Scientist: The target is the transcriptional regulator BetI from Gammaproteobacteria.

Target sequence: IALIARLAGVSNGIISHYFQDKNGLIAATMRHLMNALIQTVRDRRQALTDDSPRAHLQVIIEGNFDASQVNGPAMKAWLAFWATSMHHPSLHRLQRINDHRLYSNLCCQFRRALPLEQARNAARWLAALIDGLWLRGALSGDAFDTE

Starting minibinder sequence: SYLEEFLDLFDEGASQSEFQRFASRALKELAREALRELNKHERIARKALKTNPENAEAIRELLAMIEAMKKAAEEIIAA

Predicted complex (target, then binder):
């Protein structure tokens, strides 16, 4: 219900009328959220004393579920971005960059213990699990977490 | 949690088939949960369409997004 009310507030006429300006705003918002995610991971990595692949993977996971990424406005922005990017080349390129960054970060850690192809598979599976859990939380509208 | 269990498999040196089985089961369960939530959102959106004609176009766009997400979830469950 809250999601429907928020989308209703961005009425159909306004969306259609400001289409090009809205895509620029969406891209800027998403770059901000992506930078916050990157910075959270960087800060937690720098505080990390355990150099194991598991500890680094945990830091990446925690960054994706940081409060900057799981608050109501952030979740709505990510959902709008994903839905819009399917049909807009500039947003699609930004989505691909973000997906590759997560994948590369995970693969780098799995590669420390696994052959390359196995590390790639593990990175794909973990990235899918992260996205799935995030989506479940966003759709439920409840506490997200943490789990 | 699913993430912690996945990392446990990694620490234990699980085979690729063990990773695939766990990930497949976890993703299917998440897809089923997402589908249940999407059905709830669909019902709310269809009711809102009747009571908010001034926002009908935006609500129909939401319904189209919900339907696409349901199809993706159903494909994951069927795999």
């Amino acid at each position: 219900i809250a999601l429907i009310a928020r989308l209703a507030g961005v009425s159909n006429g306004i969306i259609s009328h400001y289409f090009q300006d809205k895509n620029g705003l969406i891209a800027a918002t998403m770059r901000h959220l992506m930078n916050a995610l990157i910075q959270t991971v960087r800060d937690r990595r720098q505080a990390l004393t355990d150099d194991s692949p598991r500890a680094h993977l945990q830091v990446i996971i925690e960054g994706n579920f940081d409060a900057s990424q799981v608050n109501g406005p952030a979740m709505k922005a990510w959902l709008a971005f994903w839905a819009t990017s399917m049909h807009h080349p500039s947003l699609h390129r930004l989505q691909r960059i973000n997906d590759h960054r997560l994948y590369s970060n995970l693969c780098c850690q799995f590669r420390r213990a696994l052959p390359l192809e196995q590390a790639r598979n593990a990175a794909r599976w973990l990235a899918a699990l992260i996205d799935g859990l995030w989506l479940r939380g966003a759709l439920s509208g409840d506490a997200f977490d943490t789990e | 949690s699913y993430l912690e269990e996945f990392l446990d498999l990694f620490d234990e040196g699980a085979s690729q088939s063990e990773f695939q089985r766990f990930a497949s089961r976890a993703l299917k369960e998440l897809a089923r949960e997402a589908l249940r939530e999407l059905n709830k959102h669909e019902r709310i959106a269809r009711k809102a369409l009747k009571t908010n004609p001034e926002n009908a176009e935006a609500i129909r766009e939401l319904l189209a997004m919900i339907e696409a997400m349901k199809k993706a979830a159903e494909e994951i469950i069927a795999a």

All structures and outcomes here are predictions, with no binding measurements behind them.

What does phenylalanine in place of the binder's Asn55 do?

Colleague: It is predicted to diminish binding. This loop residue trades a glancing contact with the target's Ala8 for a ring resting against Arg6, which doesn't explain the decline. The starting design remains the current lead.

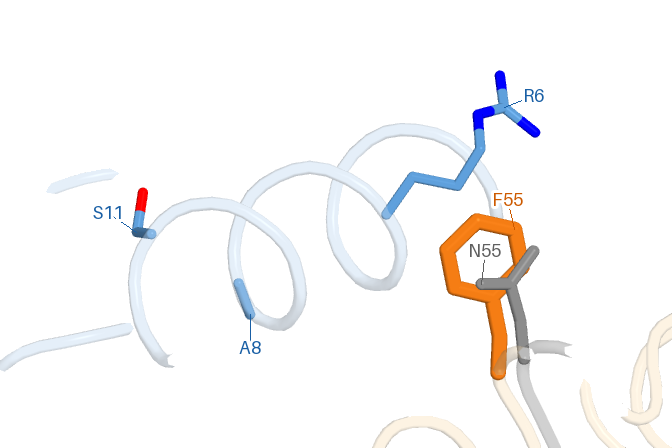
Phenylalanine (orange) in place of Asn55 (gray), with the target's Arg6, Ala8 and Ser11 in blue. In every panel, a dashed line is a polar contact in that particular model; a bond that most other predictions lack is treated as absent in the text.

Scientist: And tyrosine in place of Ala58, in helix 3?

Colleague: The mutant ranks about the same, so alanine stays. Alanine brushes the target's Asn12, while tyrosine lies against its Tyr18, an aromatic contact that brings no evident gain.

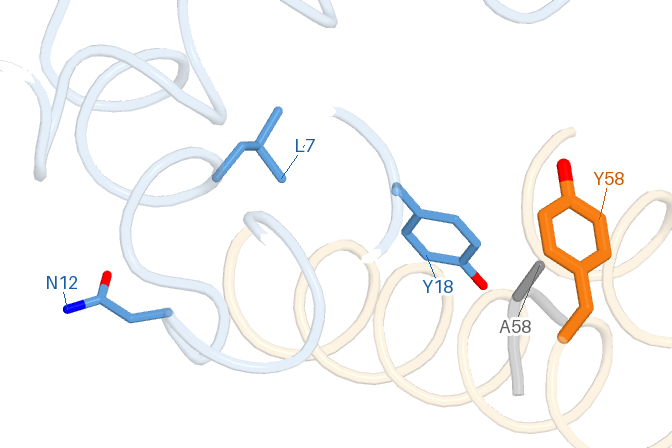
Tyrosine in place of Ala58, with target residues Leu7, Asn12 and Tyr18.

Scientist: What about glycine in place of Ser17, in helix 2?

Colleague: The predicted effect is neutral, and serine stays. Neither residue keeps contact with the target, though elsewhere the binder's Met69 loses touch with the target's Leu139.

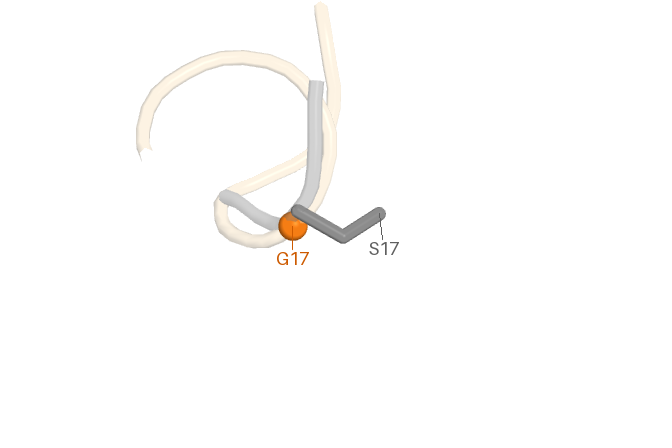
Glycine in place of Ser17, with no target residue near enough to show.

Scientist: Suppose we combine histidine in place of Leu3 with tyrosine in place of Phe19.

Colleague: That pair is inferior by the score and is dropped. Leu3, in helix 1, sits among the target's Ile61, Phe65, Leu129, Ile130 and Leu133, and Phe19, in helix 2, meets its Trp125. The mutant cannot be placed reliably. A polar histidine may suit that hydrophobic patch poorly, but neither replacement can be blamed alone.

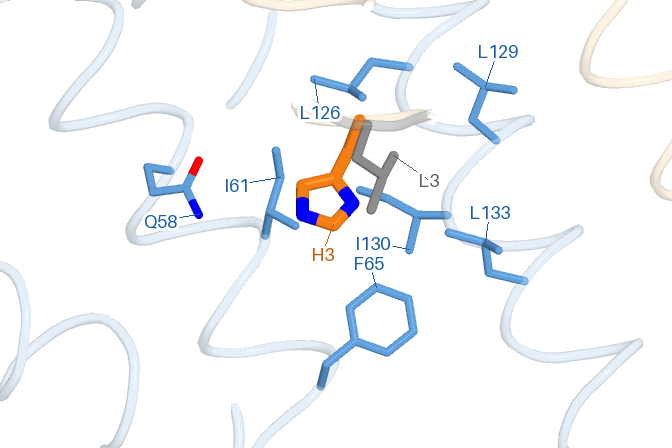
Histidine in place of Leu3, with target residues including Ile61, Phe65, Leu129 and Leu133.

Scientist: How does leucine in place of Phe6 fare?

Colleague: It ranks worse. From helix 1, phenylalanine reaches the target's Phe110, Ala122, Trp125, Leu126 and Leu129, whereas leucine retains only Leu126 and Leu129. Contacts also shift elsewhere, including a new salt bridge from the binder's Glu61 to the target's Lys22, but these apparently cannot make up for the ring.

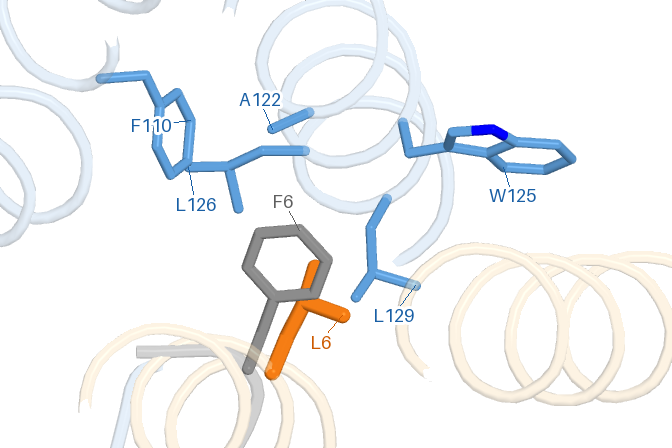
Leucine in place of Phe6, with the target's Phe110, Ala122, Trp125, Leu126 and Leu129.

Scientist: And valine in place of Phe6?

Colleague: That is computed to be strongly unfavorable, with no dependable bound arrangement. Valine is shorter still than leucine, so the trend suggests that this pocket needs a large side chain to fill it. Phe6 stays.

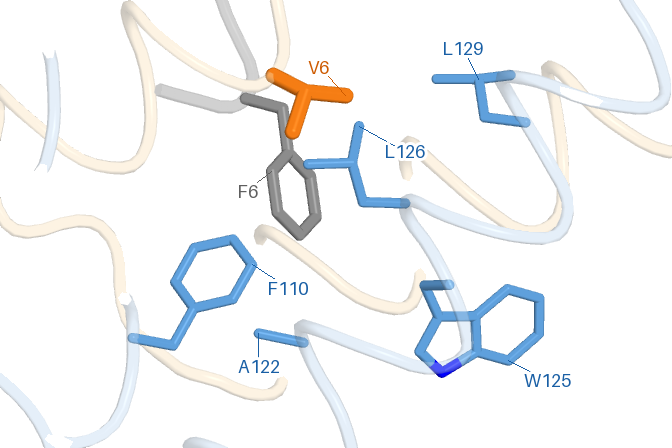
Valine in place of Phe6, with target residues including Phe110, Trp125 and Leu129.

Scientist: What about methionine in place of Phe10, with tryptophan in place of Leu62?

Colleague: They are about level with the current lead and aren't adopted. In helix 1, methionine keeps the target's Leu57, Phe110 and Ala113, gives up Pro53 and Leu114, and adds Arg54. In helix 3, tryptophan loses leucine's contact with the target's Leu7. The binder's Phe19 picks up the target's Leu114, perhaps offsetting losses here and elsewhere.

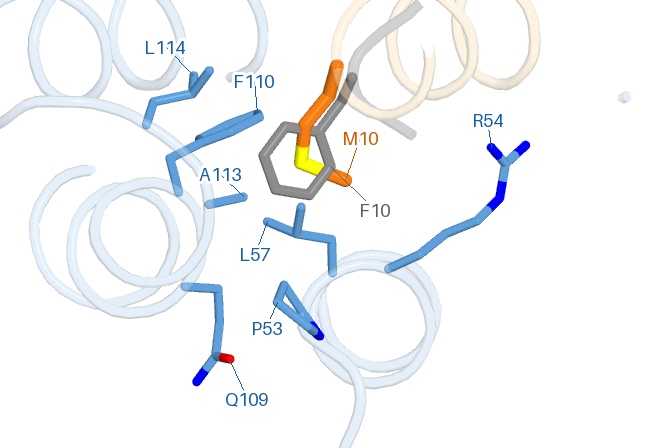
Methionine in place of Phe10, with target residues including Arg54, Leu57, Phe110 and Ala113.

Scientist: What happens with phenylalanine in place of Met69?

Colleague: It is predicted to boost binding, and this mutant becomes the current lead. Methionine, in helix 3, touches the target's Leu139, while the ring instead meets Leu79, Trp82 and Leu135. A broad, rigid side chain probably fits that hydrophobic cluster more snugly.

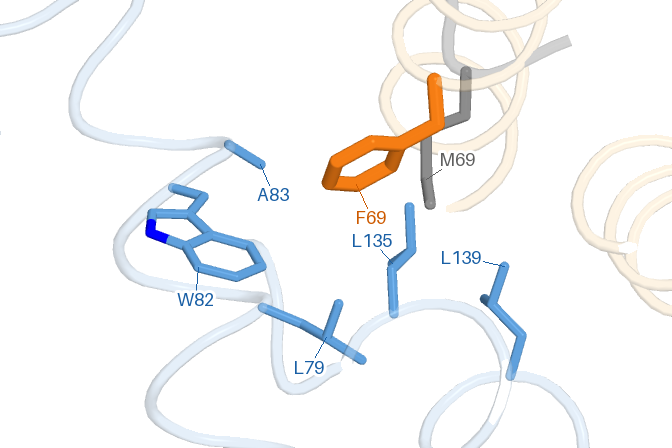
Phenylalanine in place of Met69, with target residues including Leu79, Trp82, Leu135 and Leu139.

Scientist: And alanine in place of Ile44, in helix 2?

Colleague: This mutant is superior by the score, so Ala44 joins Phe69 in the current lead. Ile44 touches the target's Ile1 and Ile4 in the starting design, but once Phe69 is present, neither isoleucine nor alanine has a lasting contact. The contacts leave the gain unexplained.

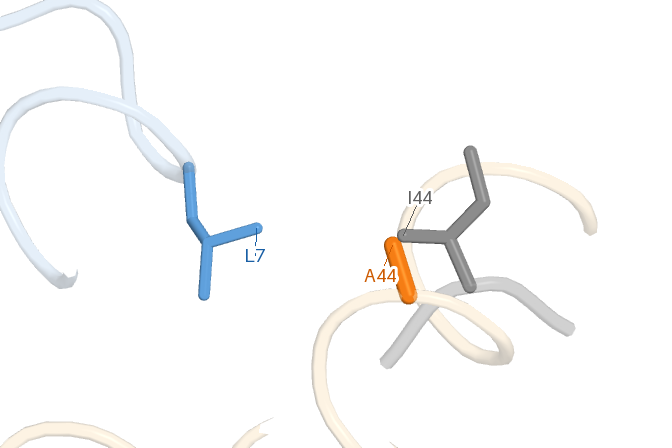
Alanine in place of Ile44, with the target's Leu7.

Scientist: What does glutamine in place of Leu27 do?

Colleague: Predicted binding is essentially unchanged, and leucine stays. This helix 2 residue lies against the target's Ala128 and Leu129, and glutamine keeps only Ala128. The position seems to tolerate some polarity.

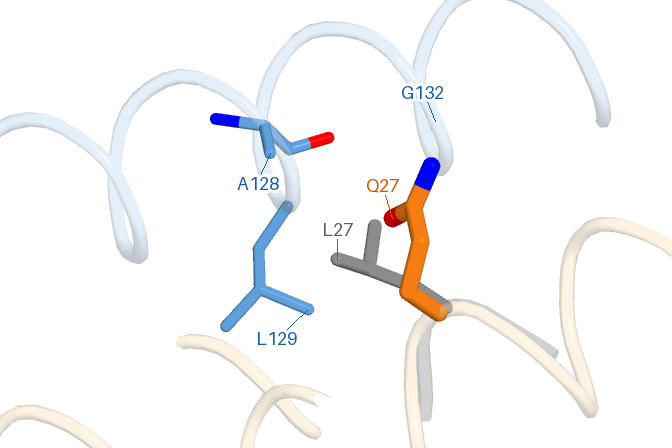
Glutamine in place of Leu27, with the target's Ala128, Leu129 and Gly132.

Scientist: And glutamine in place of Met65, in helix 3?

Colleague: It is computed to be neutral, leaving the current lead as it is. Methionine touches the target's Ala80 and Ala83, and glutamine just Ala83. Their similar length may let one stand in for the other.

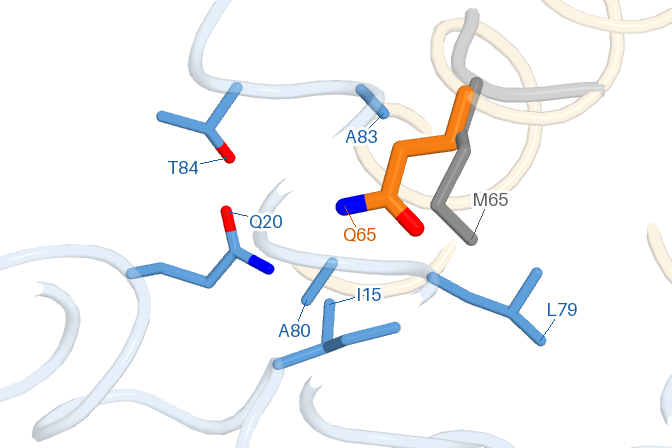
Glutamine in place of Met65, with target residues including Leu79, Ala80 and Ala83.

Scientist: How about asparagine in place of His41?

Colleague: The predicted effect is negative. From helix 2, histidine forms a hydrogen bond to the backbone of the target's Leu139. Asparagine lacks that bond and rests against the target's Phe144 instead. Although it can form hydrogen bonds, it may be too short to make this one.

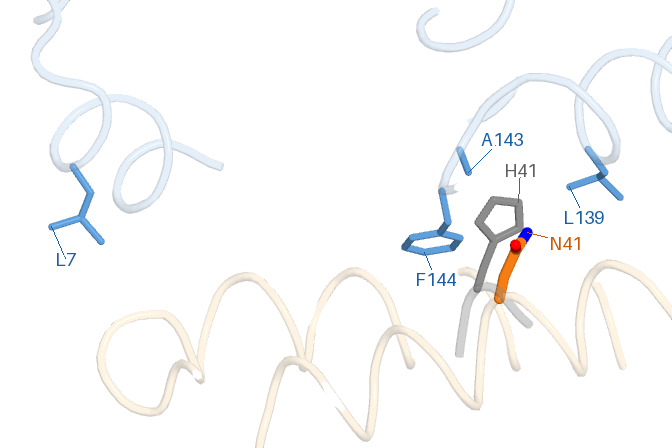
Asparagine in place of His41, with target residues including Leu139, Ala143 and Phe144.

Scientist: Take tryptophan in place of Glu33, together with valine in place of Ile59.

Colleague: That mutant ranks far worse. Glu33, in helix 2, forms a salt bridge with the target's Arg136, whereas tryptophan touches Arg136 and Ser140 but offers no opposite charge. Position 59, in helix 3, has no stable contact either way. The binder's Leu7 and Glu37 also part from the target's Ile61 and Leu139, respectively. The lost salt bridge is a plausible cause, though the replacements aren't tested separately.

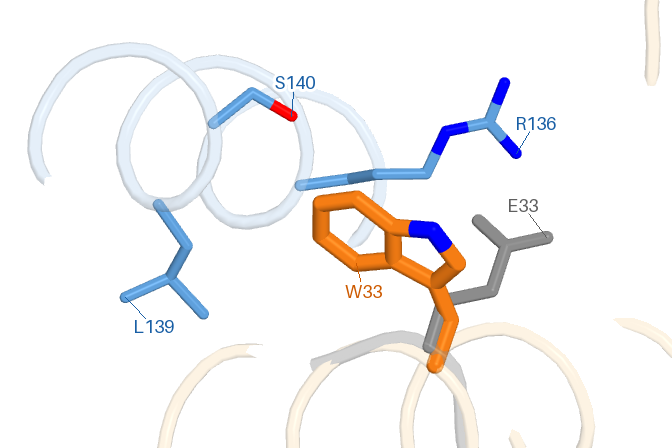
Tryptophan in place of Glu33, with the target's Arg136, Leu139 and Ser140.

Scientist: What about glutamine in place of the binder's Leu7?

Colleague: It is predicted to diminish binding sharply. This helix 1 leucine nestles against the target's Arg54, Leu57 and Ile61, and the mutant's placement is uncertain. Burying a polar amide against that largely nonpolar surface is probably costly.

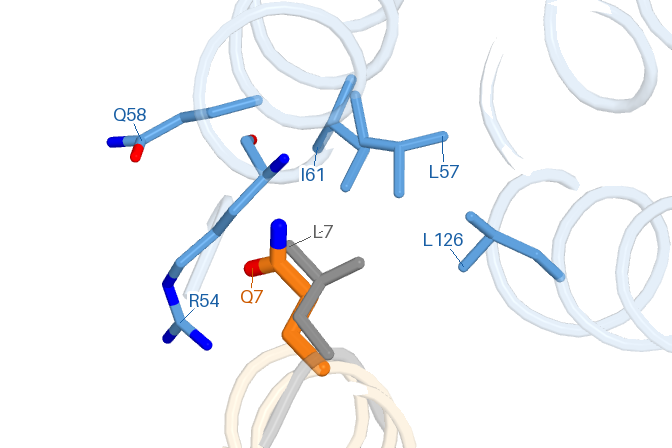
Glutamine in place of Leu7, with target residues including Arg54, Leu57 and Ile61.

Scientist: And lysine in place of Glu4, plus serine in place of Gln16?

Colleague: The ranking hardly moves, so neither is kept. In helix 1, Glu4 skims the target's Arg54, while lysine reaches its Glu147. In helix 2, Gln16 lies against the target's Gln118 and hydrogen-bonds to Asn121, while serine only grazes Gln118. A gain may cancel a loss, or both may matter little.

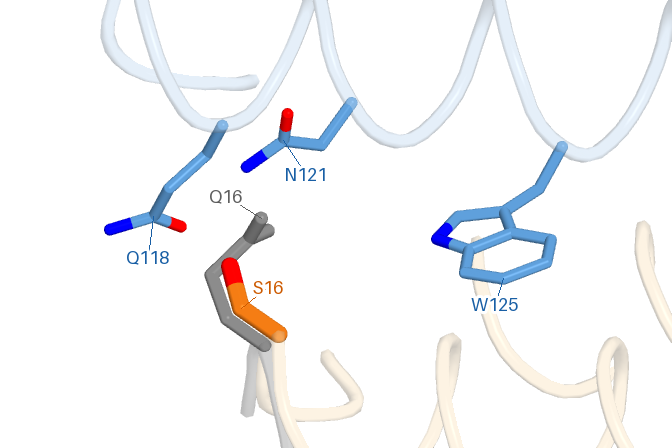
Serine in place of Gln16, with the target's Gln118, Asn121 and Trp125.

Scientist: What does leucine in place of Gln16 do?

Colleague: It is far inferior by the score. Leucine touches the target's Asn121 but loses the hydrogen bond and the Gln118 contact. The serine mutant also lacks that bond yet holds level, albeit alongside Lys4, so the trouble may be a bulky nonpolar group among polar neighbors.

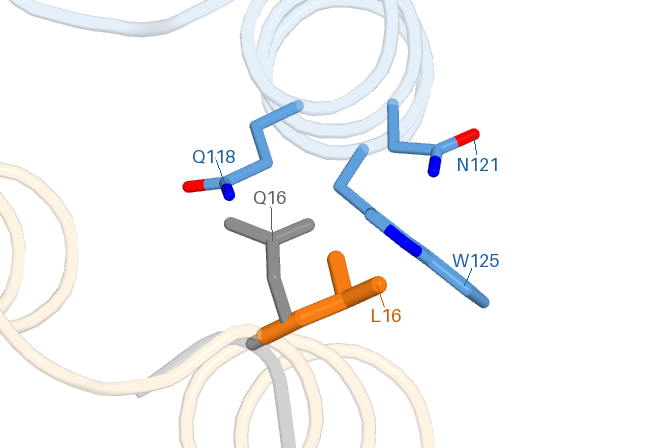
Leucine in place of Gln16, with the target's Gln118, Asn121 and Trp125.

Scientist: How does tyrosine in place of Phe22 fare?

Colleague: It is computed to be unfavorable. Phe22, in helix 2, has only a faint contact with the target's Leu129, and tyrosine has no consistent one. That explains little, though the added hydroxyl might disturb the binder's own packing.

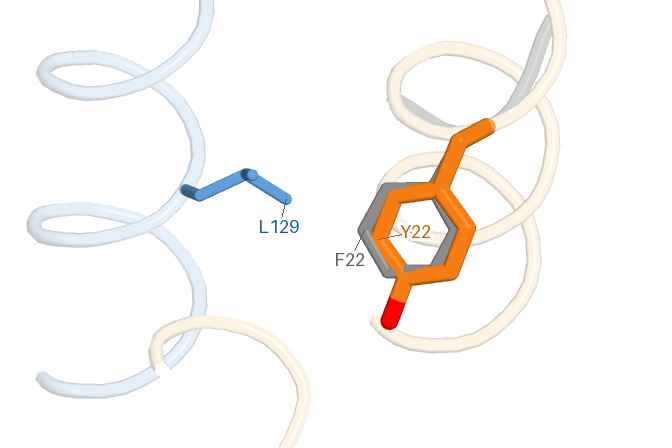
Tyrosine in place of Phe22, with the target's Leu129.

Scientist: And phenylalanine in place of Ser1?

Colleague: The predicted effect is strongly negative, so the current lead stands. Serine, at the binder's N-terminal tip, has no persistent target contact in that design, and the mutant yields no trustworthy bound structure. The contacts offer no reason.

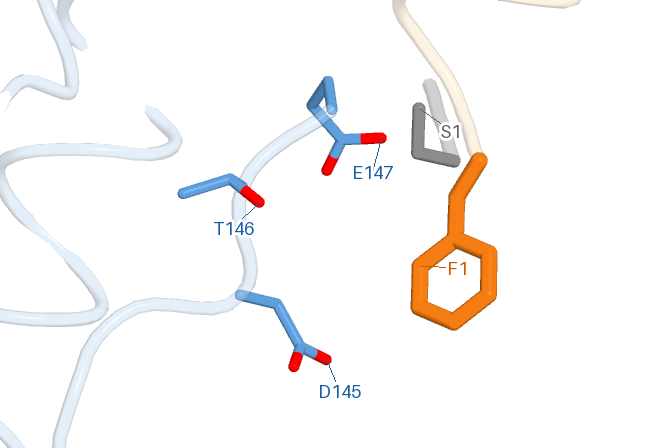
Phenylalanine in place of Ser1, with the target's Asp145, Thr146 and Glu147.

Scientist: What about leucine in place of Ala45, with glutamine in place of Met65?

Colleague: The pair ranks better, and both enter the current lead. In helix 2, Ala45 has no regular target contact, while leucine just reaches the target's Phe144. Gln65 keeps methionine's contacts with the target's Ala80 and Ala83. Since glutamine alone is neutral, the gain probably comes from Leu45 or the combination. So light a touch hardly explains it, especially as close contacts from other binder residues to the target's Ile61, Leu135 and Arg136 are lost.

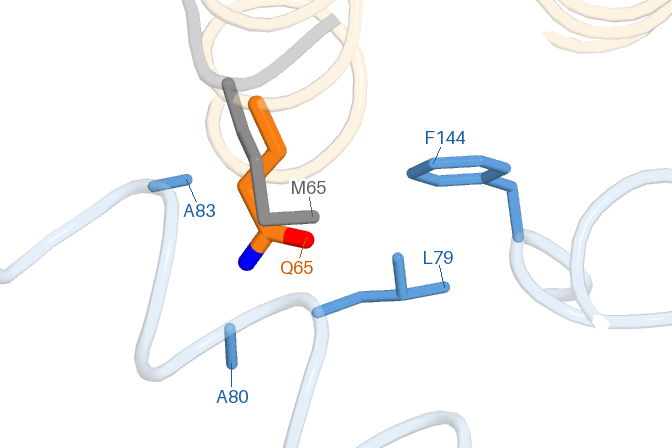
Glutamine in place of Met65, with the target's Leu79, Ala80, Ala83 and Phe144.

Scientist: Which design is best overall?

Colleague: The one with alanine in place of Ile44, leucine in place of Ala45, glutamine in place of Met65 and phenylalanine in place of Met69. It ranks far better than the start, and its interface is predicted with confidence.

Its sequence: SYLEEFLDLFDEGASQSEFQRFASRALKELAREALRELNKHERALRKALKTNPENAEAIRELLAQIEAFKKAAEEIIAA

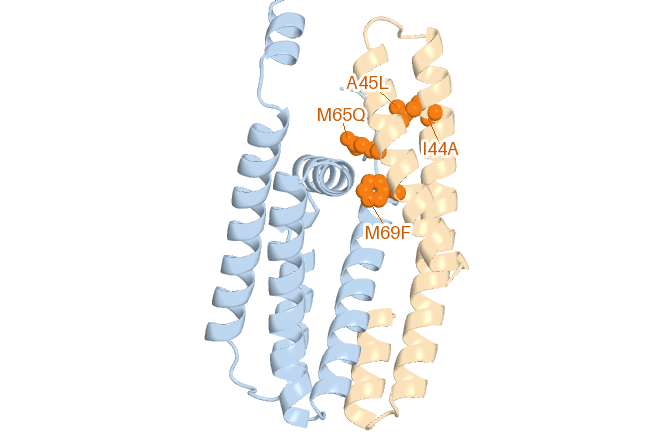
The final complex, with the target pale blue, the binder pale orange and side chains that differ from the start as orange spheres.

Scientist: So what does this target want from a binder?

Colleague: The predictions favor a hydrophobic face on helix 1, where Leu3, Phe6, Leu7 and Phe10 cover the target's surface around Leu57, Ile61, Phe110 and Leu129. Position 6 does best with a large ring and position 7 with a nonpolar side chain. Beside them, the binder's acidic Asp8 and Asp11 pair with the target's Arg54.

On helix 2, they favor matched polar groups: Gln16 for the target's Asn121, Glu33 for its Arg136, and His41 for its Leu139 backbone. A small residue at 44 and leucine at 45, in the company of Gln65, are also favored, for unclear reasons. On helix 3, an aromatic ring at 69 suits the target's Leu79 and Trp82. Binder positions 27 and 65 tolerate glutamine.

The predictions argue against shrinking the binder's Phe6 or His41, making its Leu7 polar, or putting leucine at 16, tyrosine at 22 or phenylalanine at 1. Histidine at 3 and tryptophan at 33 are suspect too, though that evidence comes only from paired replacements.